User: A phenylalanine in a loop stands out at this site on a TfoX N-terminal domain-containing protein from unclassified Candidatus Gracilibacteria.

The target is: MKNQFPAFLEYFYYDILRDEARFSVKKLFGEWGIFENDKIFAICHDGEIFFRKNKFLDQSQENQFFYFGKGKKVFLPYFRVDEDIFEDFELLEKYISASVENKI

The starting nanobody is: QVQLQESGGGLVQPGGSLRLSCAASGLTLSDYAMGWFRQAPGKEREFVAMIIVMLDVIDYADSVKGRFTISRDNGKNTVYLQMDSLKPEDTAVYYCAANVFRFGLLYDPDDVDSWGQGTQVTVSS

Where do they meet?

Advisor: Every structure and binding outcome here is computed, not measured. With each chain numbered sequentially, that phenylalanine is target F29. The nanobody's CDR3 touches it and target Y67, K70 and V74, while CDR2 reaches target L28, R52 and L76 through Y78.

User: The first trial is binder mutation N99R. Is the variant stronger or weaker than the start?

Advisor: Stronger, as predicted, so it becomes the current lead. Neither side chain at this CDR3 position touches the target steadily, and salt bridges to target E31 and K70 disappear, so the contacts don't explain the gain.

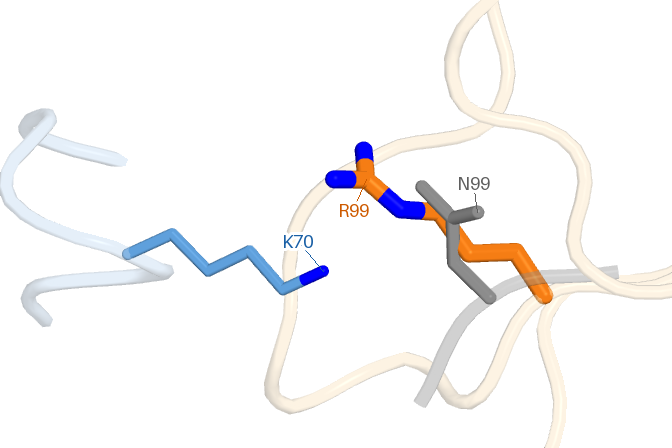
N99R near target K70, with the old side chain gray, the new one orange and target residues blue. Dashes in these pictures mark polar contacts in a single prediction; only those that persist from model to model count as bonds in the text.

User: Gain, loss or no change from R102L in CDR3?

Advisor: Essentially no predicted change, so R102 stays. Leucine rests against target F29 as arginine does, suggesting this contact needs no charge.

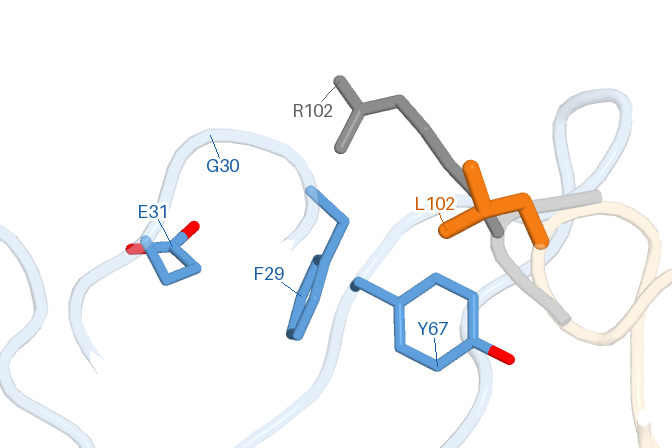
R102L with target F29, E31 and Y67.

User: Does F103D help or hurt?

Advisor: It helps in the model and joins the current lead. Phenylalanine lies against target K70; aspartate keeps that contact and adds a salt bridge, the likely source of the gain.

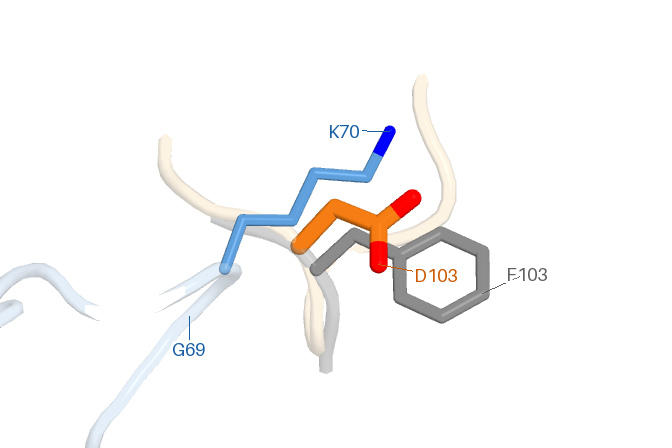
F103D beside target G69 and K70.

User: Do V57P, R102K and L105Y together make a stronger binder than the current lead, or a weaker one?

Advisor: A far weaker one, by prediction. The original residues touch target P77, F29 and V74 respectively, but the variant cannot be placed reliably, and no single mutation can be blamed.

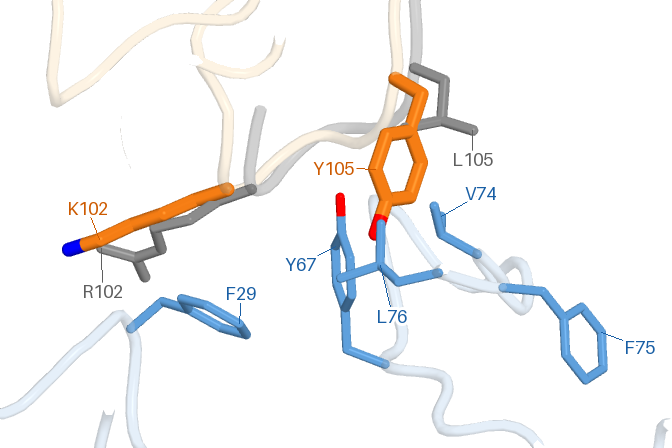
L105Y and R102K laid onto the earlier pose, near target F29, Y67 and V74.

User: Gain, loss or no change from D103L?

Advisor: A large predicted loss, with no dependable pose. Leucine cannot form aspartate's salt bridge to target K70, which probably matters.

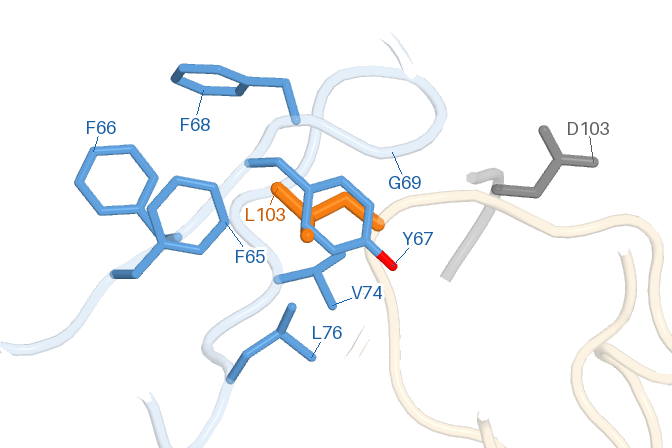
D103L laid onto the earlier pose, near target Y67, F68 and G69.

User: Does combining F101W, R102E and L105Y help or hurt?

Advisor: It hurts predicted binding badly. The original residues cover target F29 and V74, whereas the variant's placement is uncertain. Larger rings might crowd that surface, but the trial isolates no mutation.

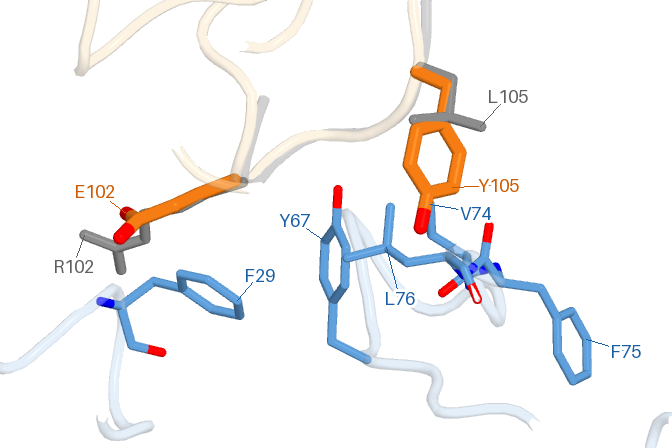
L105Y and R102E laid onto the earlier pose, near target F29, V74 and L76.

User: Is the L105A variant stronger or weaker?

Advisor: Far weaker, as modelled. Leucine sits against target V74, which alanine scarcely reaches. Binder M54 picks up target F35, apparently too little to replace that hydrophobic contact.

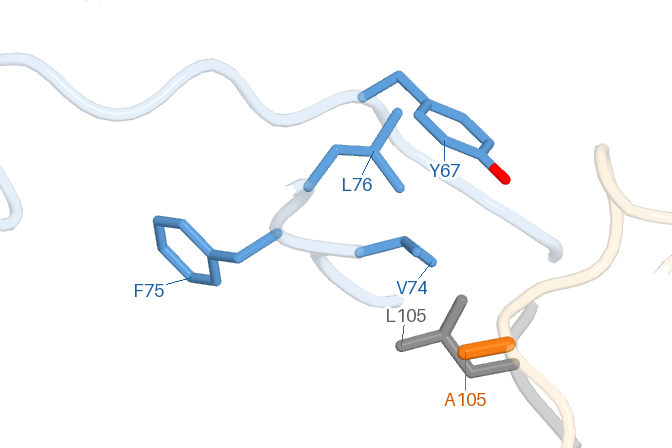
L105A with target Y67, V74 and L76.

User: Gain, loss or no change from D56K in CDR2?

Advisor: A large computed loss. Aspartate holds target R52 through a salt bridge, alongside a backbone hydrogen bond. With lysine no reliable pose emerges, plausibly because the positive charges repel.

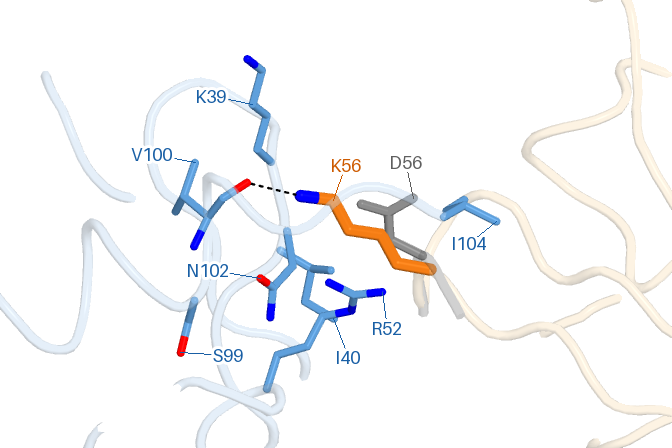
D56K with target K39, I40 and R52.

User: Does F101Y help or hurt?

Advisor: Neither, by prediction, so F101 stays. Both rings meet target F29, with a backbone hydrogen bond to target Y67. Tyrosine adds packing against Y67 while binder L55 loses target L76, perhaps an even trade.

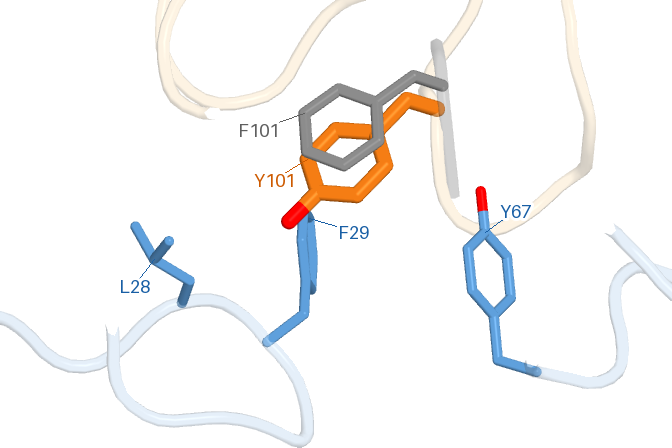
F101Y among target L28, F29 and Y67.

User: Does L55N give a stronger binder or a weaker one?

Advisor: A much weaker one is predicted. Leucine contacts target L76 and has a backbone hydrogen bond to target Y78. The asparagine variant has no trustworthy placement; a polar amide probably suits this hydrophobic patch poorly.

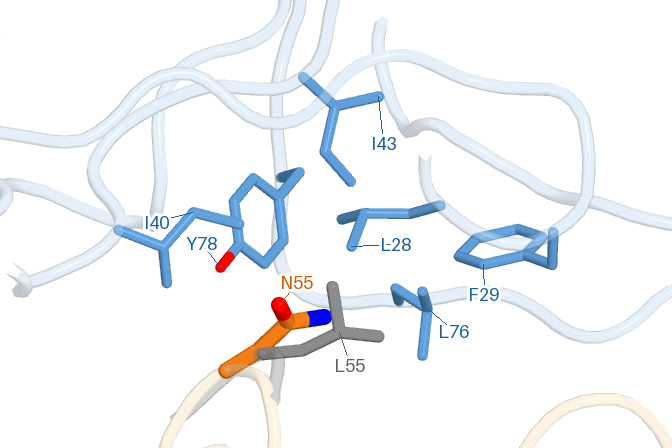
L55N laid onto the earlier pose, near target I43, L76 and Y78.

User: Gain, loss or no change from G104M in CDR3?

Advisor: A predicted loss. Glycine only grazes target Y67 and V74. Methionine reaches target G69 and K70, but binder D103 loses its packing and salt bridge with K70, so the added bulk seems to displace a more useful interaction.

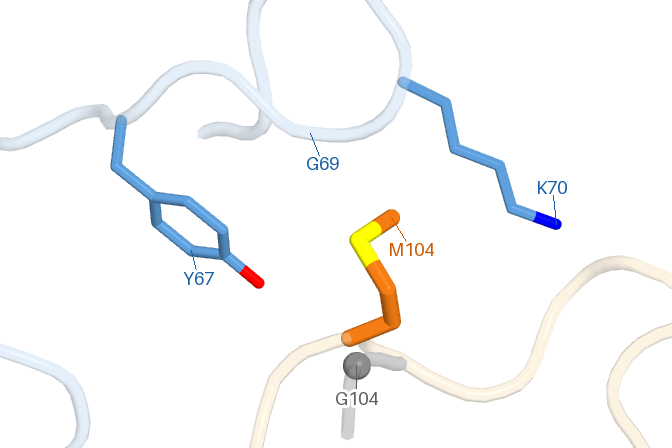
G104M near target Y67, G69 and K70, with the old binder laid onto the new pose.

User: Does V57I help or hurt?

Advisor: It helps predicted binding and is carried forward. Both side chains lean on target P77, so the contacts show no clear cause, though the extra carbon may fit more snugly.

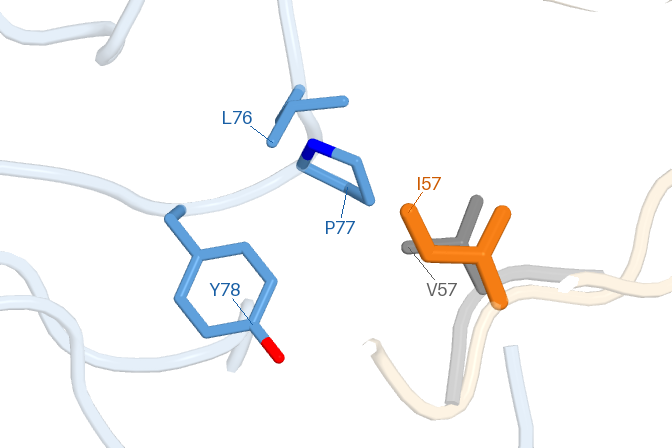
V57I beside target L76, P77 and Y78.

User: Stronger or weaker with I52V, L55V and V100D together?

Advisor: Stronger in the model, and all three enter the current lead. Binder positions 52 and 100 make no lasting target contact before or after. V55 keeps leucine's contacts and adds packing against target Y78. Elsewhere, binder M54 gains target F29, binder F101 settles against target Y67, and binder I58 forms a hydrogen bond with target I104, backbone to backbone. The credit belongs to the combination.

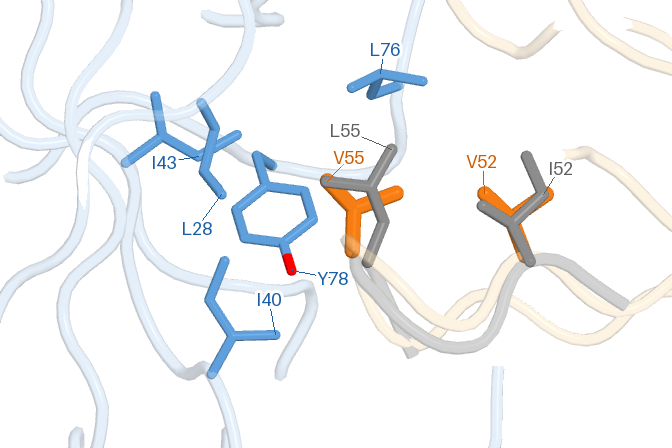
L55V and I52V with target L28, L76 and Y78.

User: Gain, loss or no change from D103F?

Advisor: A large predicted loss. Phenylalanine cannot keep the salt bridge to target K70, and the pose becomes uncertain. The starting design accommodates this ring, so its cost seems to depend on the other mutations.

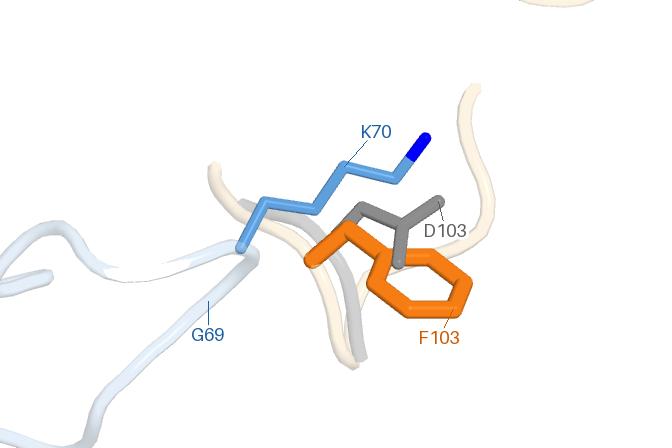
D103F laid onto the earlier pose, near target G69 and K70.

User: Does F101Q help or hurt?

Advisor: It hurts greatly, by prediction. The ring lies against target F29, Y67 and L76. With glutamine the binder sits differently, and this position makes only a backbone hydrogen bond to target F29. The ring probably helps orient the nanobody.

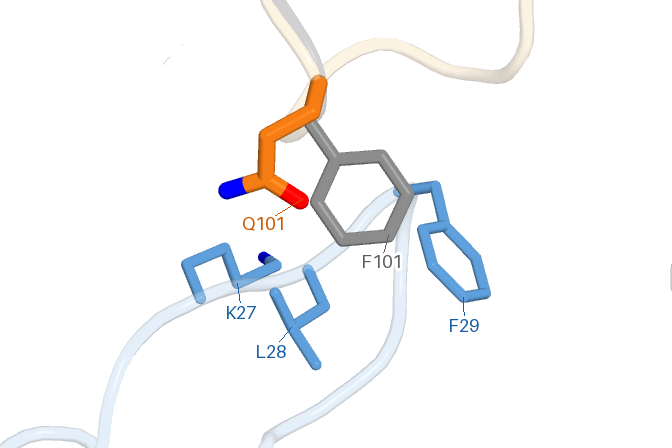
F101Q near target K27, L28 and F29, with the old binder laid onto the new pose.

User: Is the D56I variant stronger or weaker?

Advisor: Weaker, as computed. Isoleucine keeps the packing and backbone hydrogen bond with target R52 and adds target K39 and I40. However, the salt bridge goes, as do binder I57's contact with target L76 and binder I58's bond to target I104. Extra packing apparently cannot replace the charge pair.

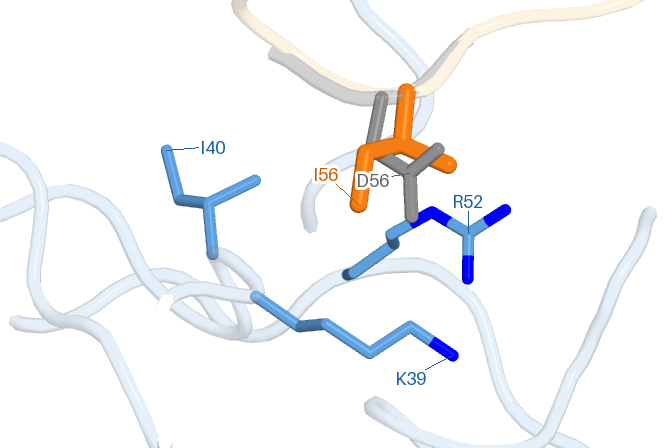
D56I with target K39, I40 and R52.

User: Which design comes out best?

Advisor: The one carrying I52V, L55V, V57I, N99R, V100D and F103D. It is predicted to bind far better than the start, with moderate confidence in its interface.

Its sequence is: QVQLQESGGGLVQPGGSLRLSCAASGLTLSDYAMGWFRQAPGKEREFVAMIVVMVDIIDYADSVKGRFTISRDNGKNTVYLQMDSLKPEDTAVYYCAARDFRDGLLYDPDDVDSWGQGTQVTVSS

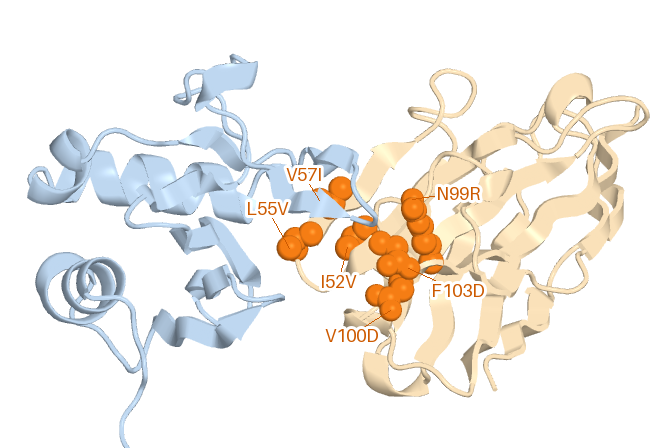
The final complex, with the target pale blue, the binder pale orange and side chains that differ from the start as orange spheres.

User: What does this target want from a binder?

Advisor: The predictions favor hydrophobic packing supported by two salt bridges, binder D56 to target R52 and binder D103 to target K70. They favor phenylalanine or tyrosine at binder position 101 against target F29 and Y67, and leucine at 105 against target V74 and L76. In CDR2, the branched, nonpolar V55 and I57 cover target L76 through Y78, while binder M54 meets target L28 and F29. Binder position 102 accepts arginine or leucine.

They disfavor replacing either bridging aspartate with a hydrophobic residue, or giving the binder lysine at 56, a polar amide at 55 or 101, alanine at 105, or methionine's bulk at 104.